# Side-chain swaps in a minibinder against an Alistipes HRDC domain-containing protein

The target was an HRDC domain-containing protein from Alistipes, or possibly one domain of it. Its binding site spanned a strand surface and a helical region with adjoining loops. All structures and outcomes here were computed, and none was measured experimentally.

Target sequence: MKIKTFEIGFASGRRELDEDVVNAFLSGVEVARIESVVLPDRDVWAVAVMYEERAKERPSARKSEKISFEKGCDISEEEQERFDALRIWRNERARDLGYEAYMVASNDALLSVAKCPVETADDLLKIKGFGPRKVELYGEEIVALLNSI

Starting 77-residue binder: NNLERMPEYSPQEQGFLMRIIDFLAEEVRRARRRYLRLRDAHRAAHGVGDDDDVSDELLAASKAYLEARDNLEEVQQ

The binder met the target through its second and third helices and the loop between them. Each candidate was built from, and compared with, the best design so far.

## 1. E27M/S62F

Binder Glu27 lay against target Met1, and binder Ser62 against target Tyr102 and Met103. Together, the swaps were predicted to destabilize the complex severely. No reliable binding arrangement emerged, so new contacts could not be assigned. A phenyl ring may have been too large for position 62, although neither swap was tested alone.

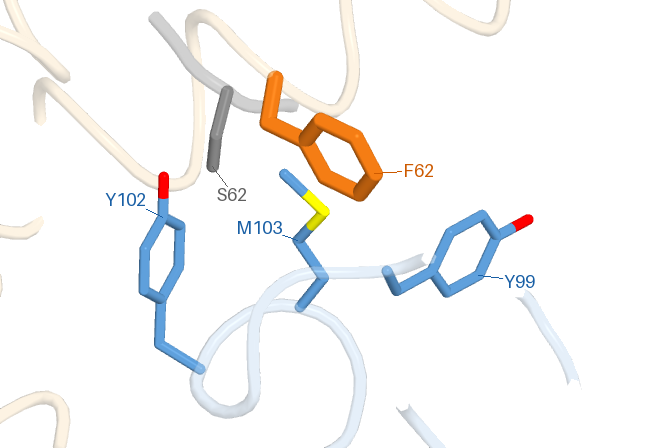
S62F near target Tyr99, Tyr102 and Met103, with the old side chain in gray, the new one in orange and target residues in blue. Only one of the repeated predictions is pictured each time, with dashes for its possible hydrogen bonds; the text goes by what most predictions agree on, which may be fewer bonds.

## 2. R19K

Binder Arg19 packed against target Glu35, formed a salt bridge with it and hydrogen-bonded to the backbone of target Ser36. Predicted stability was essentially unchanged, and the swap was not kept. Lys19 retained only the packing. New contacts elsewhere, including a salt bridge from binder Glu13 to target Arg42, may have compensated.

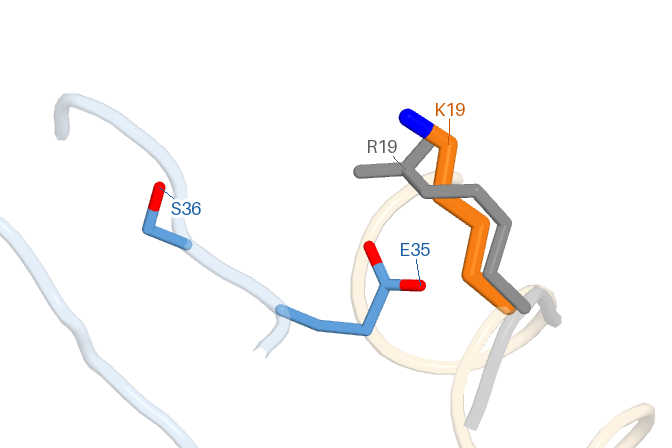
R19K beside target Glu35 and Ser36.

## 3. E27H/V75L

Binder Glu27 rested on target Met1, while binder Val75 only grazed target Ile3. The pair was predicted to neither stabilize nor destabilize the complex and was dropped. His27 still packed against Met1, and Leu75 found no lasting partner. The Met1 contact apparently did not require an acidic side chain.

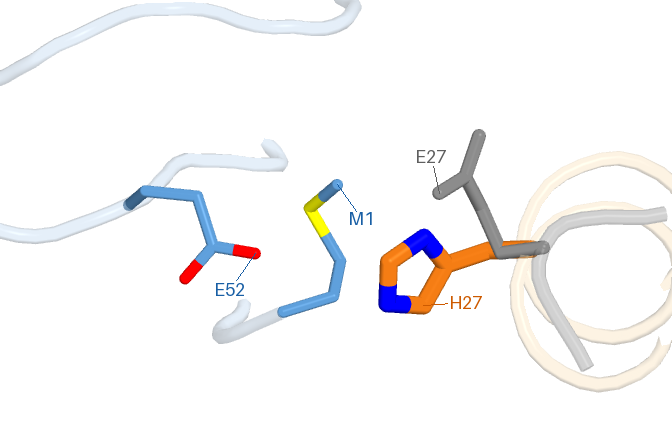
E27H with target Met1 and Glu52.

## 4. F23E

Binder Phe23 sat against target Met1, Ala32, Arg33 and Met50. Glutamate here was predicted to destabilize the complex. Glu23 made no persistent contact, even with Arg33, and binder Arg19 and Ile20 lost their packing against target Glu35. A carboxylate was probably a poor substitute for a ring on this largely nonpolar patch.

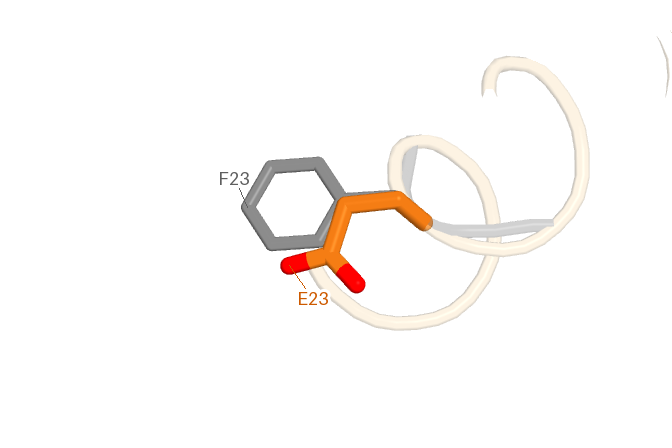
F23E, with the previous binder superimposed on the new pose and no target residue near enough to draw.

## 5. Y35F

Binder Tyr35 hydrogen-bonded to target Tyr102 and packed against both Tyr102 and Met103. Removing its hydroxyl was predicted to stabilize the complex, and this candidate became the best design so far. Phe35 kept the packing without the hydrogen bond. The ring was probably the useful part, and the bond may not have repaid the cost of taking a hydroxyl out of water.

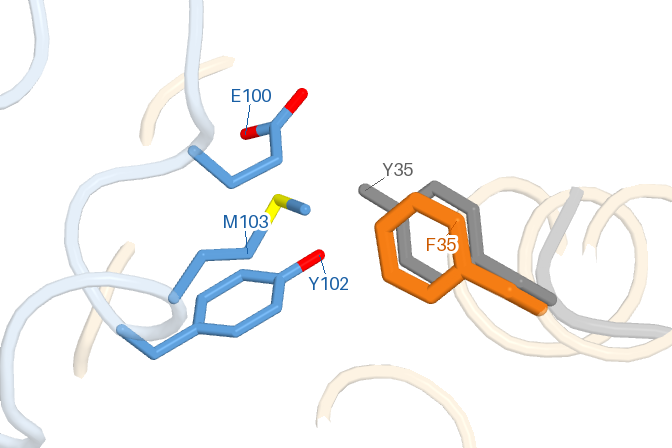
Y35F among target Glu100, Tyr102 and Met103.

## 6. I20V

Binder Ile20 contacted target Glu35, Ala48 and Met50 on the strands. The modelled complex was about as stable with valine, so the swap was not adopted. The shorter Val20 reached only Glu35, suggesting that packing against Ala48 and Met50 from this position contributed little.

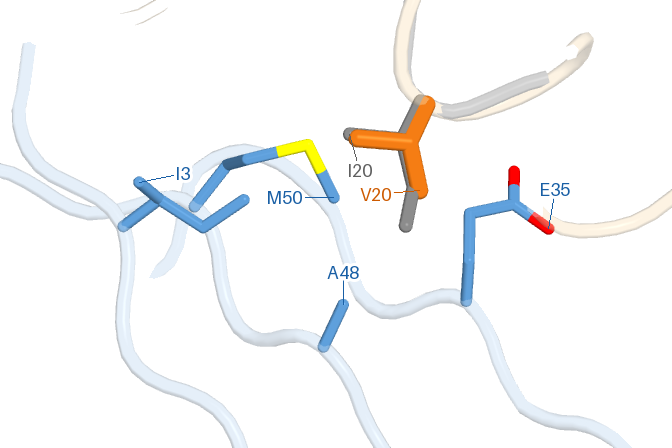
I20V facing target Ile3, Glu35, Ala48 and Met50.

## 7. I20V/K63D

The same shortening of binder Ile20 was combined with a charge reversal at binder Lys63, which had no stable target partner. This combination was predicted to stabilize the complex, and both swaps joined Y35F in the best design so far.

Val20 again touched only Glu35, while Asp63 formed a salt bridge with target Lys134. Further bridges linked binder Asp51 to target Arg87 and binder Asp56 to target Lys128. Because I20V alone had been neutral, K63D was the likely source of the gain, replacing a positive charge with a negative one beside a basic surface.

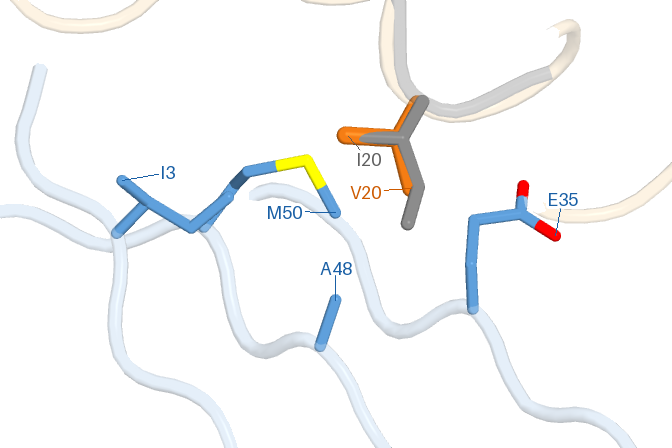
The I20V swap of this pair, with target Ile3, Glu35, Ala48 and Met50.

## 8. R39G/D51K

Binder Arg39 now only brushed target Glu100 and Tyr102. Binder Asp51, in the loop, formed salt bridges with target Arg87 and Arg90, packed against Ala101 and made a backbone hydrogen bond to Asn107. Destabilization was predicted, and the candidate was rejected.

Lys51 held none of those contacts, and Gly39 scarcely met Tyr102. Placing a positive charge near the arginines was a plausible cause, but glycine could also have weakened the binder's helix.

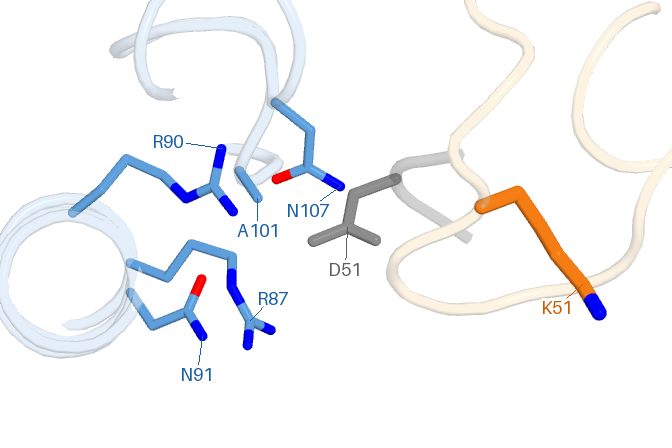
D51K with target Arg87, Arg90, Asn91, Ala101 and Asn107.

## 9. S62T/L66Q

Binder Ser62 lightly touched target Tyr102 and Met103, and binder Leu66 packed against target Tyr99, Met103 and Arg133. The two swaps were predicted to destabilize the complex and were discarded.

Thr62 packed against Met103. Gln66 hydrogen-bonded to Arg133 and the Met103 backbone, but of leucine's packing it kept only that with Arg133. Binder Phe35 also lost contact with Tyr102, and binder Arg69 lost its hydrogen bond to Tyr99. The new polar bonds apparently did not make up for the disturbed fit, which either swap could have caused.

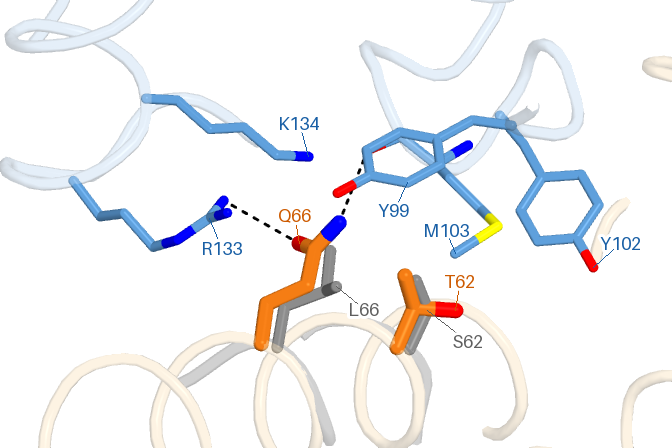
S62T/L66Q with target Tyr99, Tyr102, Met103, Arg133 and Lys134.

## 10. E27V

Binder Glu27 still had target Met1 as its partner. Valine made no appreciable difference to predicted stability and was not retained. Val27 packed against Met1, as histidine had, which suggested that quite different side chains could supply this contact.

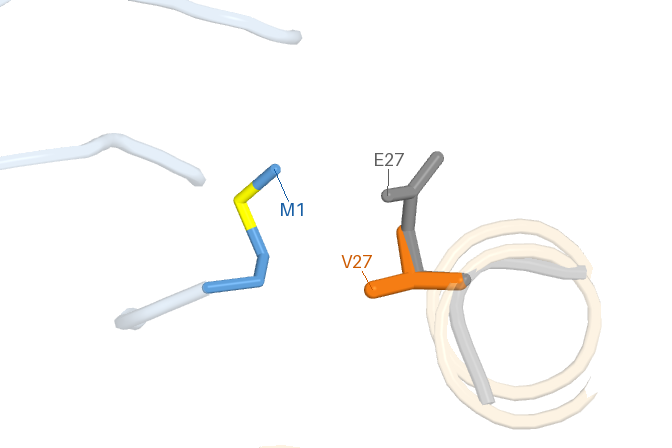
E27V next to target Met1.

## 11. R19F/V75F

Binder Arg19 engaged target Glu35 and the Ser36 backbone, whereas binder Val75 was only marginally in contact with target Ile3. In the prediction, the complex was about as stable as before, and neither swap was kept.

Phe19 packed against target Arg33, Glu35 and Met50, while Phe75 had no consistent contact. Binder Phe16 lost its packing with Glu35 and Ser36 but reached target Thr5. The strand surface seemed to trade one set of contacts for another without net benefit.

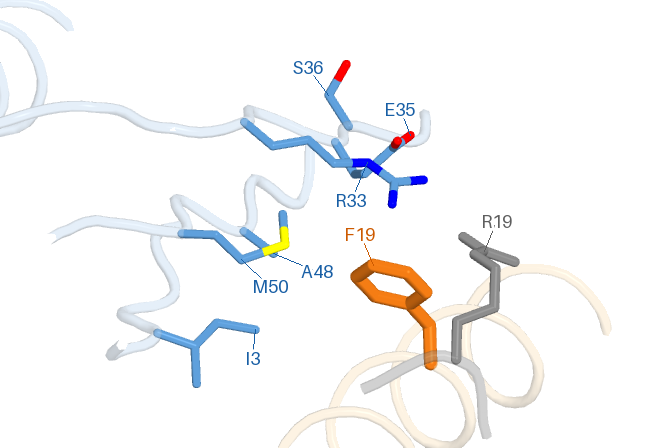
R19F with target Ile3, Arg33, Glu35, Ser36, Ala48 and Met50.

## 12. H42F

Binder His42, in the second helix, had no regular contact with the target. The swap was predicted to be neutral and was set aside. Phe42 likewise found no partner, so its ring probably had nothing to bury against. The bridge from binder Asp51 to target Arg87 disappeared without an evident penalty.

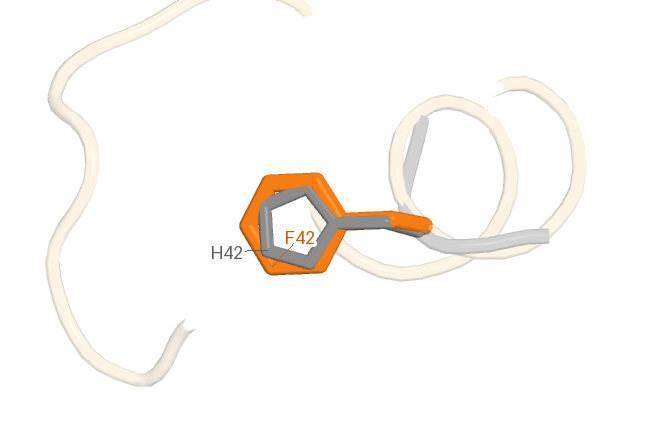
H42F, with no target residue close enough to be shown.

## 13. E26R

Binder Glu26 also lacked a steady target partner. Reversing its charge left predicted stability about level, and the swap was not carried forward. Arg26 came close to the similarly charged target Arg33, while binder Val75 gained packing against target Ile3. Any repulsion was apparently weak or offset.

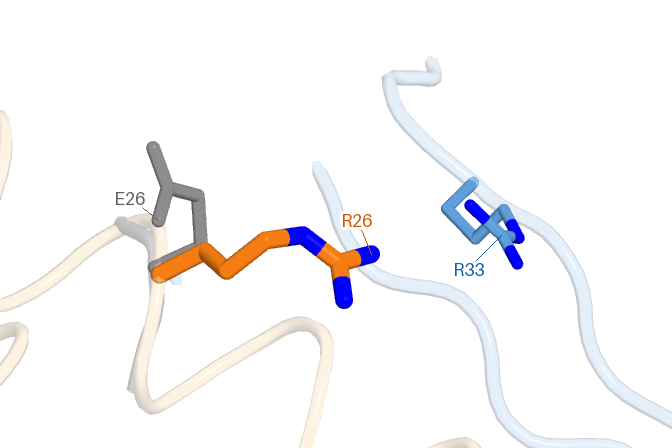
E26R near target Arg33.

## 14. L66E/R69K

Binder Leu66 lay against target Tyr99, Met103 and Arg133, and binder Arg69 both packed against and hydrogen-bonded to Tyr99. A less stable complex was predicted, so the pair was rejected.

Glu66 hydrogen-bonded to Tyr99 and packed against it and Met103, but it lost Arg133 despite their opposite charges. Lys69 made no lasting contact. Burying an acid, losing the arginine's interactions, or both could have accounted for the result.

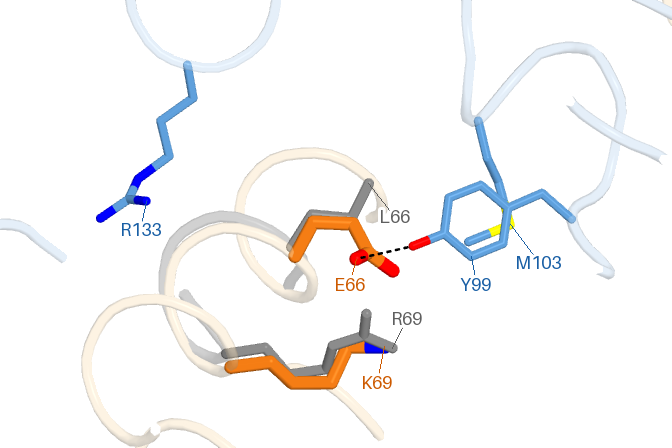
L66E/R69K with target Tyr99, Met103 and Arg133.

## 15. V54W/E67A

Binder Val54, in the loop, packed against target Tyr102, and binder Glu67 against target Lys2. This candidate was predicted to destabilize the complex greatly and was discarded. Its placement on the target was too uncertain to define contacts. Tryptophan may have crowded Tyr102, although the loss of the acid beside Lys2 could also have mattered.

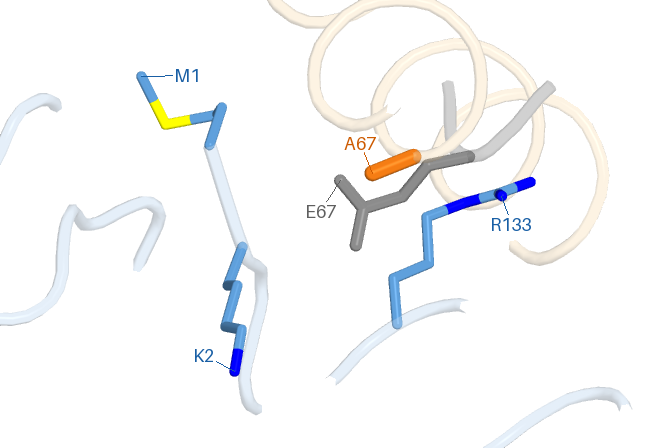
E67A with target Met1, Lys2 and Arg133.

## 16. S62A

Binder Ser62 made only glancing contact with target Tyr102 and Met103. Alanine had no clear effect on predicted stability, and serine was retained. Ala62 touched the same residues just as lightly. The hydroxyl thus appeared dispensable, and small size may have mattered more, since both candidates with larger residues here had fared worse, albeit with second swaps.

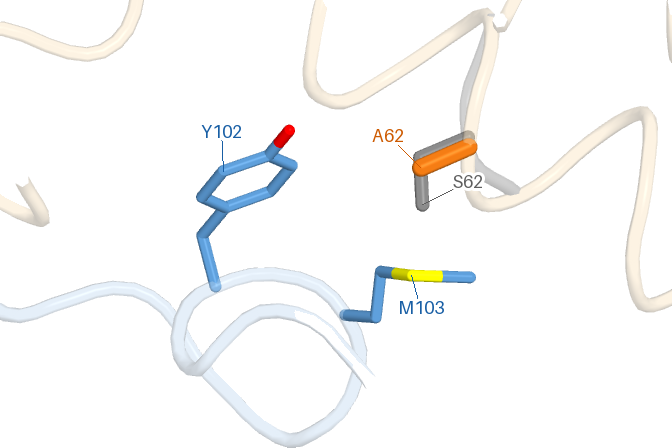
S62A beside target Tyr102 and Met103.

## 17. G49N/N71I

Binder Gly49 was at the edge of contact with target Glu100. Binder Asn71 hydrogen-bonded to the backbone of target Met1 and packed against target Ile3. No meaningful change in stability was predicted, and the swaps were dropped. Asn49 had no steady partner, while Ile71 kept only the Ile3 packing. The hydrogen bond seemed replaceable, perhaps by a more nonpolar contact.

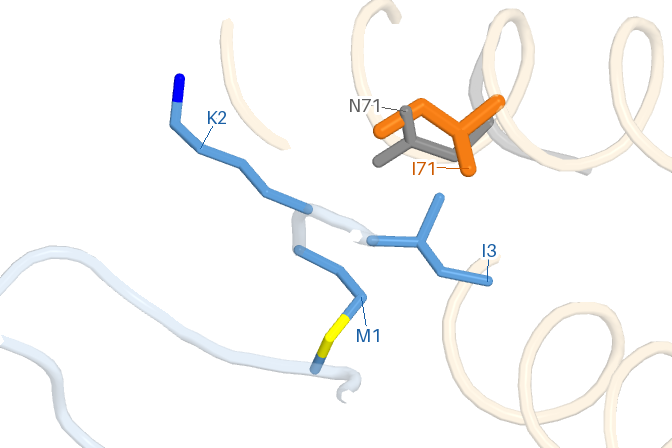
N71I with target Met1, Lys2 and Ile3.

## 18. L66Y

Binder Leu66, which packed against target Tyr99, Met103 and Arg133, was now changed on its own. Tyrosine was predicted to destabilize the complex and was not kept. Tyr66 retained Tyr99 and Met103 but lost Arg133, and binder Phe35 lost its packing against target Tyr102. Together with the glutamine and glutamate candidates, this suggested that the position suited a compact, nonpolar side chain.

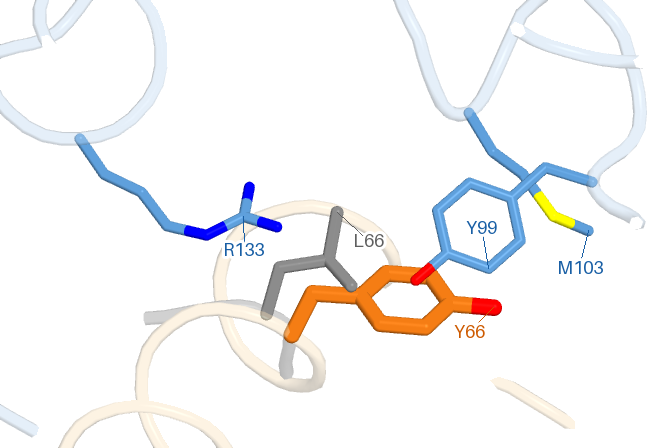
L66Y with target Tyr99, Met103 and Arg133.

## Final design and interface preferences

The best design overall was candidate 7, which carried I20V/Y35F/K63D. Its complex was predicted to be much more stable than the starting one, and its interface was modelled with confidence.

Final sequence: NNLERMPEYSPQEQGFLMRVIDFLAEEVRRARRRFLRLRDAHRAAHGVGDDDDVSDELLAASDAYLEARDNLEEVQQ

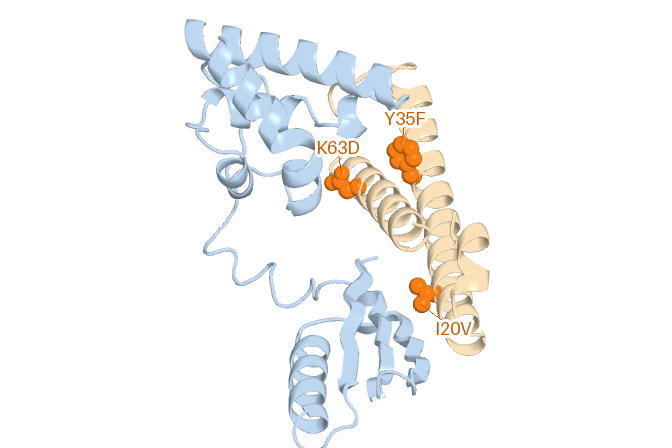
The whole final complex, with the target in pale blue, the binder in pale orange and side chains that differ from the start as orange spheres.

On the strand surface, the predictions favored keeping a large nonpolar ring at binder position 23, against target Met1, Ala32, Arg33 and Met50. Binder Phe16 and Leu24 also packed on the strands but were never varied. Binder positions 19, 20, 27 and 71 accepted the alternatives in the neutral candidates without gaining from them.

Around target Tyr99, Tyr102 and Met103, the predictions favored closely fitted nonpolar side chains: phenylalanine over tyrosine at binder position 35, and leucine at 66. Paired swaps gave weaker support for keeping a small residue at 62, valine at 54 and arginine at 69.

The target's basic residues were best matched by binder acids, notably Asp63 facing Lys134 and, less certainly, Asp51 facing Arg87 and Arg90. Binder Asp56 and Asp70 added bridges to target Lys128 and Arg133. Overall, the predictions argued against an acid at binder position 23, polar or bulkier residues at 66, added bulk at 54 or 62, and positive charge at 51 or 63.